Reshaping a nanobody interface against a bacterial KTSC domain

This site on a bacterial KTSC domain-containing protein poses a mixed chemical problem. Aromatic and aliphatic side chains from its strands and a helix lie among charged groups, mostly acidic. A binder has to cover the greasy surface while leaving those charges paired or in water.

The target sequence: MLLKRVVQLDDNGVEDVIEAIYDSSNLLKTTYLPKQQILYIYFKKGVVYSYYNVDKAVYTEFETAESQGTYHNKNFKNNNKYPYSKEFKMLNFEIQNINEEIEEALKNKLSQSNNG

The starting binder, a 125-residue nanobody: QVQLVESGGGSVQAGGSLRLSCAASGSISSIRVFGWFRQAPGKEREGVAALSLKKGRTYYANSVKGRFTVSLDNAKNTVYLQMNSLKPEDTALYYCAAIRSFFTVVLEPIFYKYWGQGTQVTVSA

This is the structural model for those sequences.
């Protein structure tokens, strides 16, 4: 489930980078590059994969899916339409920092719901 | 819009020190992270150190931890890399870089948008 998204625009006001963090059993974060159609997925075990040829409509379906893990397994995994690469493994502090952002986002949601 | 200019590179004997500077100008109020990267001949560019402006946190590659220090002079909009106890393997072209994101993968060059031209550091045995 999407927790938080941040959009960076280029100098012409066009979406350049979309970053999102999730409440998911398998993945922590994505970085999506709309112009390049590249989706980076940061898995909980620390490995980061890139998926190519991911147009904005497909990315939006992934981002808004009820389960990002299920969407990934059904639509990206083992699908020649979306070539992929293993990019790198995150350092432990990088994983910890993403988990802190996820925990903060979860607390903000609970606080708003309880106070609302 | 964001310009980064490195300076302070040079030649030094092993065990010596150098201080690199990165002067930032342009639309810099939205910058969230400054990073230092290096590239030795025949190798890929690698992250060395980063400074996140949101919480004042610093990050270091394991190979430089305890020897290098990144800092910021807000008044001069200048990021520094103090390099102590230099080794021949620190020889590389050093780059300053910046991103507007406040996310946490700060030592990976693929996410940085703004780059300087680089300054050479050579450490002789």

Numbering runs sequentially along each chain rather than by an antibody scheme. All structures and binding outcomes here are computed, not measured.

At the start, the binder's CDR3 makes most of the contacts. Its Val105, Ile110 and Phe111 cover the target's Tyr40, Tyr42 and Phe88, and its Lys113 pairs with the target's Asp16. From CDR2, Arg57 pairs with the target's Glu100, and Tyr59 meets Phe93 and Asn97. Each mutant is built on the best design so far, the incumbent, and compared with it.

1. With T104K, the binder is predicted to underperform the incumbent. Thr104 in CDR3 rests against the target's helix at Asn97 and Ile98, whereas the lysine mutant cannot be placed reliably. A long, positive side chain may fit poorly so near the target's Lys29.

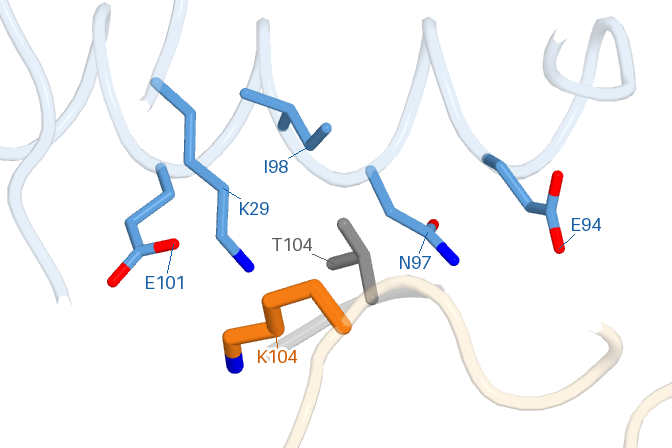
T104K near the target's Lys29, Asn97 and Ile98, with the old side chain gray, the new one orange and target residues blue. The close-ups each come from a single predicted structure, whose polar contacts are dashed; the text goes by what most predictions agree on, which may be fewer bonds.

2. Here F111I is examined, and predicted binding is diminished. The binder's Phe111 lies against the target's Thr31, Tyr40, Tyr42 and Phe88. The mutant has no dependable pose, but a shorter, branched side chain plausibly cannot cover this aromatic patch as a flat ring does.

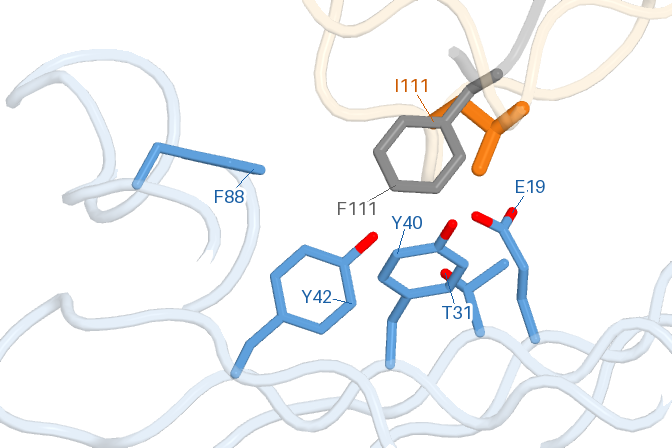
F111I among the target's Thr31, Tyr40, Tyr42 and Phe88.

3. If the binder acquires T104S/V106P, the complex is expected to be far more stable. Ser104 retains contact with the target's Ile98 and adds a hydrogen bond to Lys29. Pro106, like the valine before it, only grazes the target's Glu94, though it may stiffen the loop. Elsewhere, the binder's Lys55 pairs with Glu100 and its Phe102 backbone bonds to Glu19. Neither change can be credited alone, and both are carried forward.

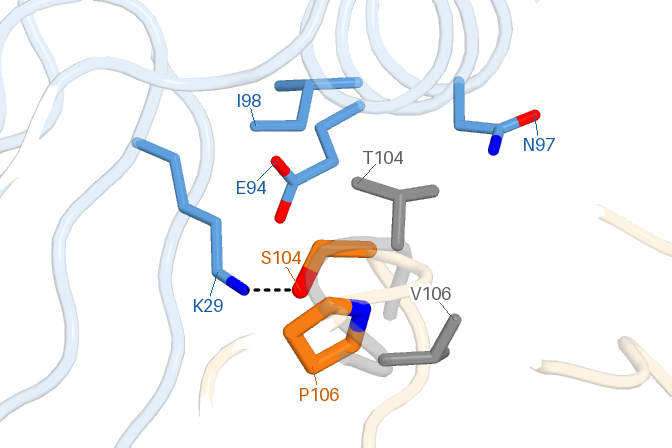
T104S/V106P beside the target's Lys29, Glu94, Asn97 and Ile98.

4. For the F102Y/V105T mutant, predicted affinity declines sharply. The binder's Phe102 touches the target's Val6 and bonds to Glu19 through its backbone, and Tyr102 keeps neither interaction. Position 105 moves from the target's Asn97 to Met90 and Glu94, while the binder's Lys54 and Lys55 lose their salt bridges to the helix. The loss may reflect this wider rearrangement.

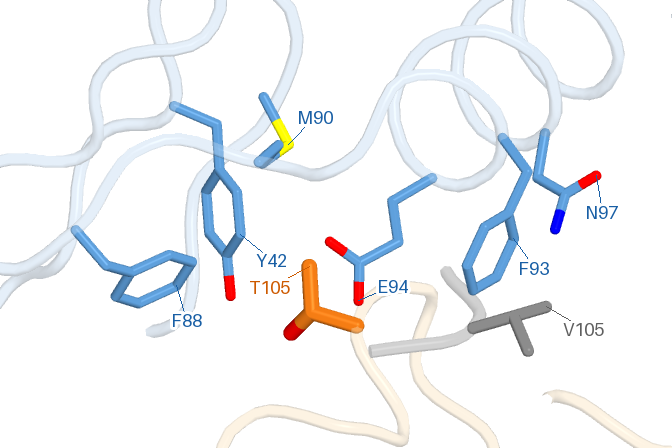
V105T near the target's Met90, Glu94 and Asn97.

5. F103H/V105Y/E108H is modelled as a far worse binder than the incumbent. The binder's Phe103 is nestled among target residues including Val6, Ile21 and Lys29, its Val105 touches Asn97, and its Glu108 touches Phe88. No reliable pose emerges for the mutant. Histidine may be too polar at 103, or tyrosine too large at 105, but the causes cannot be separated.

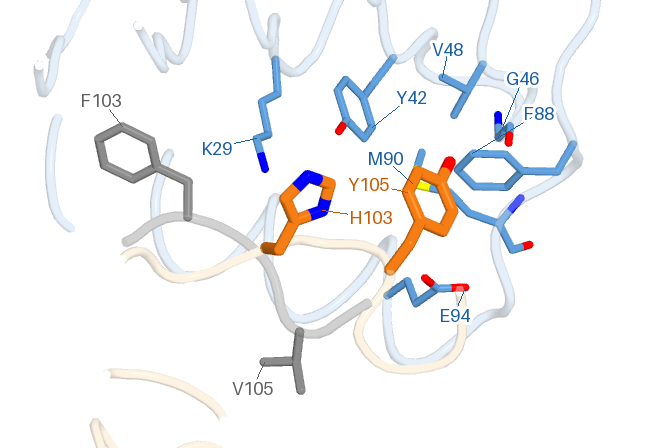
F103H and V105Y laid onto the earlier pose, with the target's Lys29, Tyr42, Phe88 and Met90.

6. The S101K/F111M mutant falls far short of the incumbent in the prediction. Lys101 trades serine's hydrogen bond to the target's Glu19 for a salt bridge with Asp16 and contact with Val17. Met111 keeps the target's Tyr40 but loses Tyr42 and Phe88. Together with F111I, this suggests that the ring matters, although the lysine may share the blame.

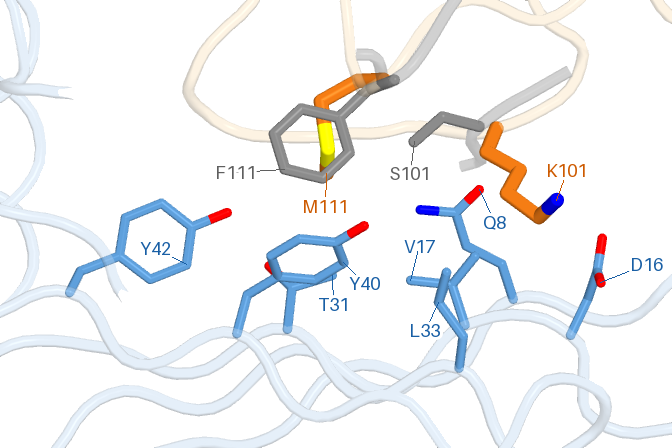
S101K/F111M, with the old binder laid onto the new pose, near the target's Asp16, Val17, Tyr40 and Tyr42.

7. Next comes R57L/Y59G/S104E, which weakens predicted binding. In CDR2, Leu57 cannot keep arginine's salt bridge to the target's Glu100, and Gly59 gives up the hydrogen bond to Asn97 and most contact with Phe93. The binder's Glu104 pairs with the target's Lys29 and bonds to Tyr42, but sits near the like-charged Glu19. That repulsion and the CDR2 losses may outweigh the new bonds.

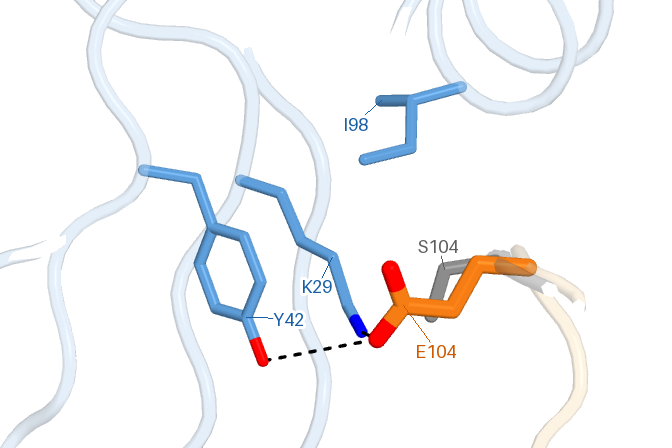
S104E beside the target's Lys29, Tyr42 and Ile98.

8. Given F102Y/E108Q, the complex is expected to be much less stable. Gln108 stays against the target's Phe88 and removes a negative charge near Glu94, which should help. However, Tyr102 again gives up the target's Val6 and Glu19, and the binder's Lys54 and Lys55 again lose salt bridges. Tyrosine, shared with mutant 4, is the likelier culprit in this setting.

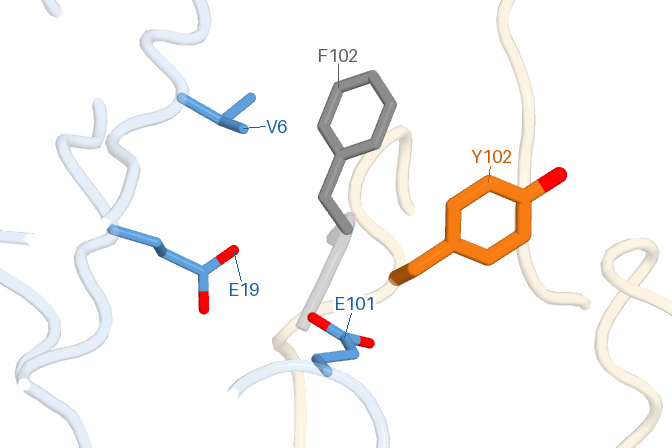
F102Y with the target's Val6, Glu19 and Glu101.

9. For S101R/F102Y/E108Q, predicted affinity improves. The pose shifts, and Arg101 replaces serine's hydrogen bond to the target's Glu19 with a salt bridge, also lying along Gln8 and Val17. Gln108 now hydrogen-bonds to the target's Glu94, and the binder's Val105 settles against Phe88 and Met90. Tyr102 makes little contact, and the Lys54 and Lys55 bridges are lost. Only S101R separates this mutant from the previous one, so arginine rescues this combination, perhaps by anchoring the new pose. All three changes are kept.

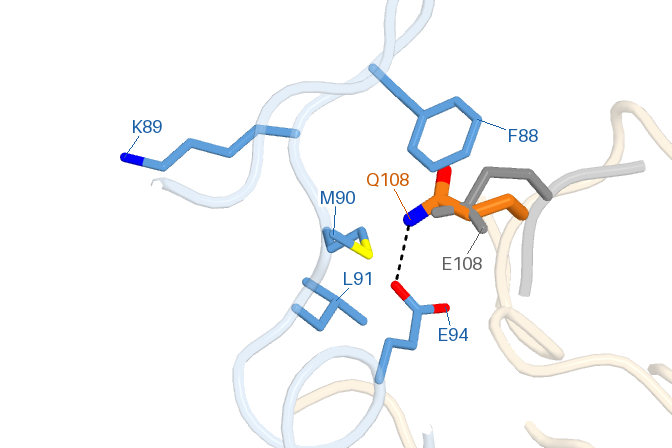
E108Q beside the target's Phe88 and Glu94.

10. V105K is predicted to bind far worse than the incumbent. The binder's Val105 sits against the target's Phe88, Met90 and Glu94, and the lysine mutant has no trustworthy pose. Despite the nearby acid, this largely greasy recess probably cannot take a long, charged side chain.

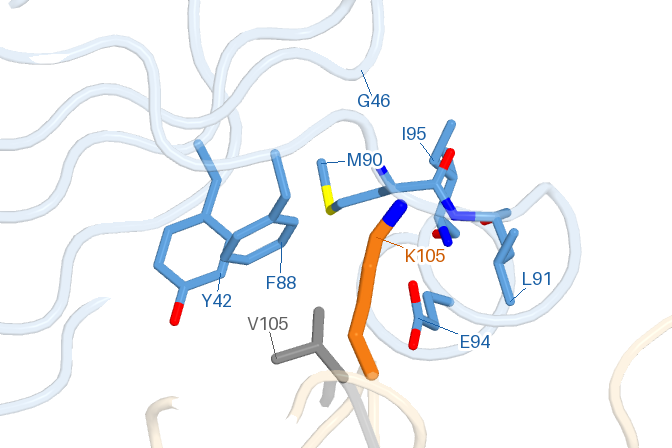
V105K laid onto the earlier pose, among the target's Phe88, Met90 and Glu94.

11. With Y102K/P106Y, the binder is expected to trail the incumbent by a wide margin. Lys102 gains a backbone hydrogen bond to the target's Gln8, but Tyr106 loses proline's close fit against Phe93 and Glu94. The binder's Arg101 also loses its bridge to Glu19, and Leu107 its backbone bond to Glu94. One or both changes seem to disturb the loop's shape.

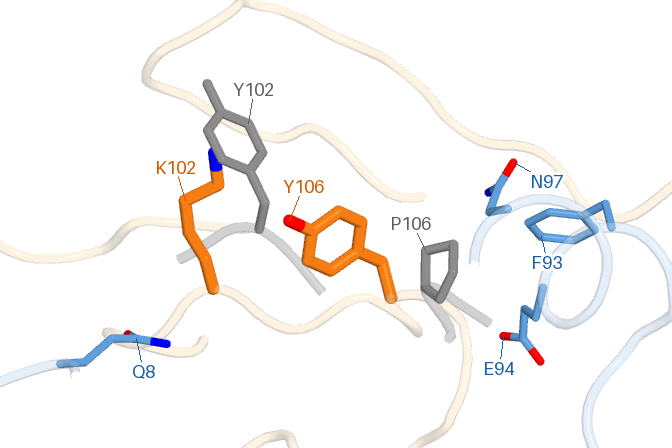
Y102K/P106Y near the target's Gln8, Phe93 and Glu94.

12. When I28V/R101G is examined, modelled binding is reduced. Position 28 in CDR1 has no lasting contact with either side chain. Gly101 forfeits the salt bridge to the target's Glu19 and the contact with Val17, and a new bridge from the binder's Arg100 to Asp11 does not compensate. Losing Arg101 is the probable cause.

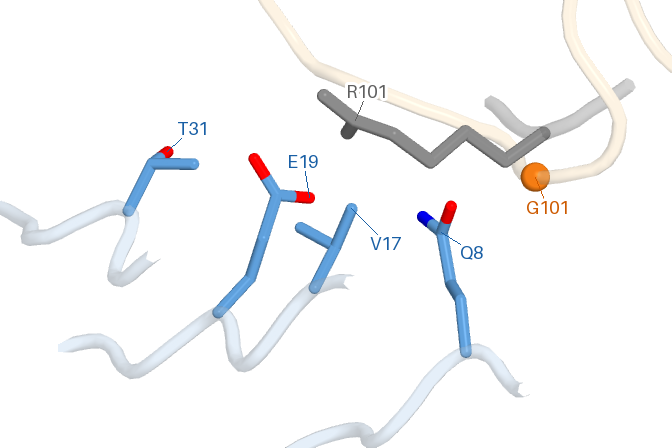
R101G near the target's Gln8, Val17 and Glu19.

13. If the binder takes on V105Y, the predicted complex is far less stable. Valine's fit against the target's Phe88, Met90 and Glu94 gives way to an uncertain pose. Tyrosine was also present in mutant 5, and on its own here it suggests that the recess has little spare room.

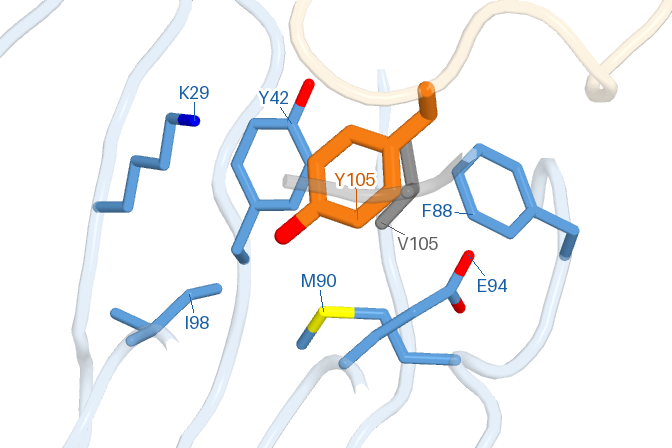
V105Y among the target's Tyr42, Phe88, Met90 and Glu94.

14. For F103I, computed affinity rises. Since the pose shifted, the binder's Phe103 has had no persistent target contact, and isoleucine has none either. The binder's Phe111 gains contact with the target's Tyr42, so the effect may be indirect, but the contacts do not settle it. Ile103 is carried forward.

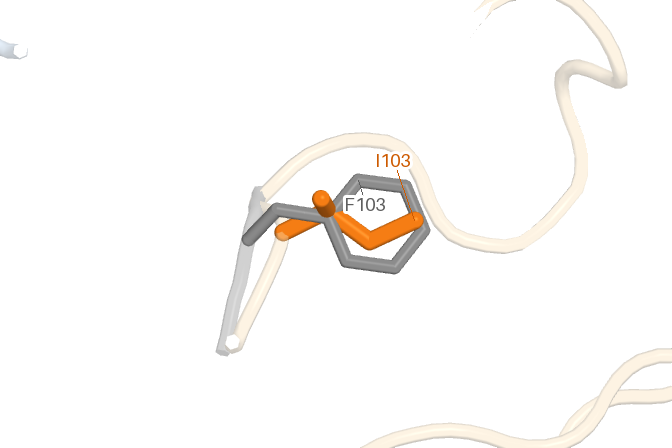
F103I, with no target residue close enough to be drawn.

15. V105T is predicted to be about as good a binder as the incumbent. Threonine has nearly valine's shape and keeps the target's Phe88, Met90 and Glu94, though it loses Tyr42. A hydroxyl thus seems tolerable on a small side chain in this pose. Valine stays.

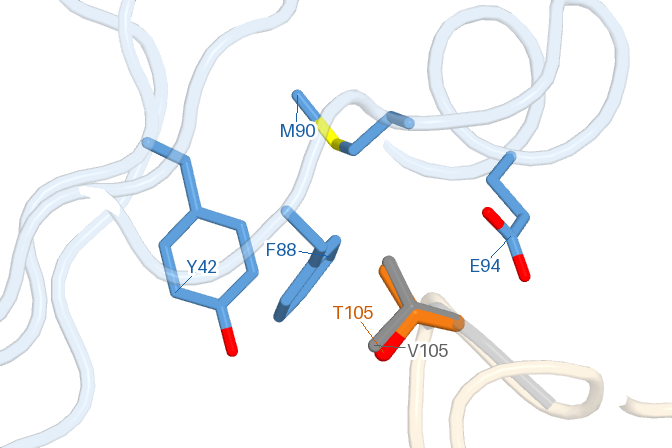
V105T against the target's Tyr42, Phe88, Met90 and Glu94.

16. With K54E, the binder is predicted to outperform the incumbent. This CDR2 lysine no longer contacts the target steadily, and neither does glutamate. The binder's Tyr102 gains a hydrogen bond and close contact with the target's Glu101, while its Arg100 loses a backbone bond to Gln8. Why an added acid helps near an acidic site is unclear, but the change is kept.

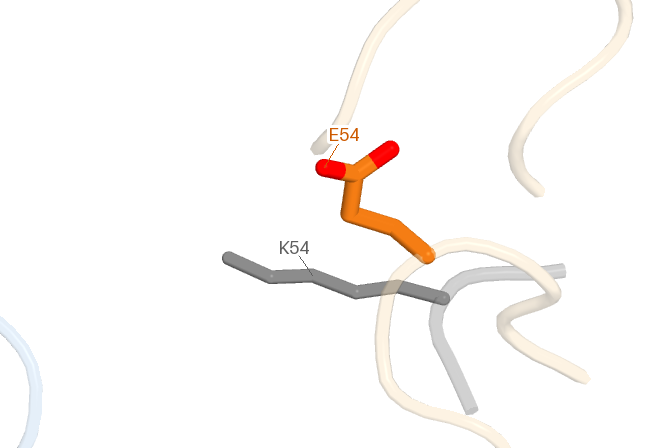
K54E, with no target residue near enough to be shown.

The best design overall carries K54E/S101R/F102Y/F103I/T104S/V106P/E108Q. It has a confidently modelled interface and is predicted to bind far better than the starting nanobody.

Its sequence: QVQLVESGGGSVQAGGSLRLSCAASGSISSIRVFGWFRQAPGKEREGVAALSLEKGRTYYANSVKGRFTVSLDNAKNTVYLQMNSLKPEDTALYYCAAIRRYISVPLQPIFYKYWGQGTQVTVSA

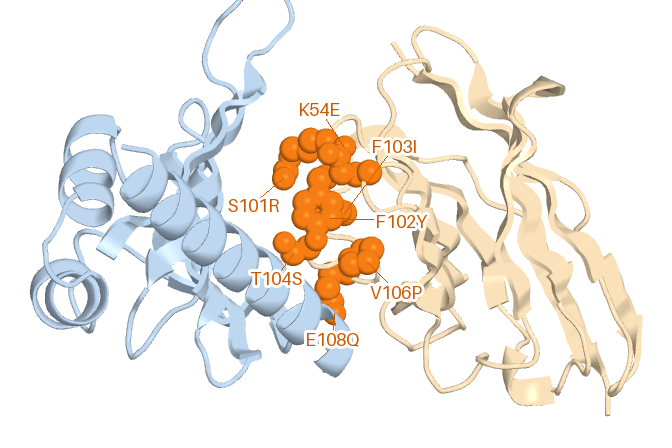
The final complex, with the target pale blue, the binder pale orange and side chains that differ from the start as orange spheres.

The predictions favor a closely fitted CDR3 over the target's aromatic surface. The binder's position 111 does best with phenylalanine against Tyr40 and Tyr42, with Ile110 beside it covering Phe88. Position 105 needs a small, branched side chain, valine or threonine, next to the target's Phe88 and Met90. Pro106 and Leu107 lie against the target's Phe93, although proline's contribution is never isolated.

Around this core, the predictions favor specific polar partners. The binder's Arg101 pairs with the target's Glu19, Ser104 bonds to Lys29 and Glu101, Tyr102 to Glu101, and neutral Gln108 to Glu94. The favored design also keeps Arg57 with the target's Glu100, Tyr59 with Phe93 and Lys113 with Asp16. The predictions disfavor lysine at 104 or 105, tyrosine at 105, and loss of the ring at 111 or the arginine at 101. They also caution against judging a change outside its context: Tyr102 appears to help hold the final pose, yet both mutants that carry it without Arg101 fare much worse.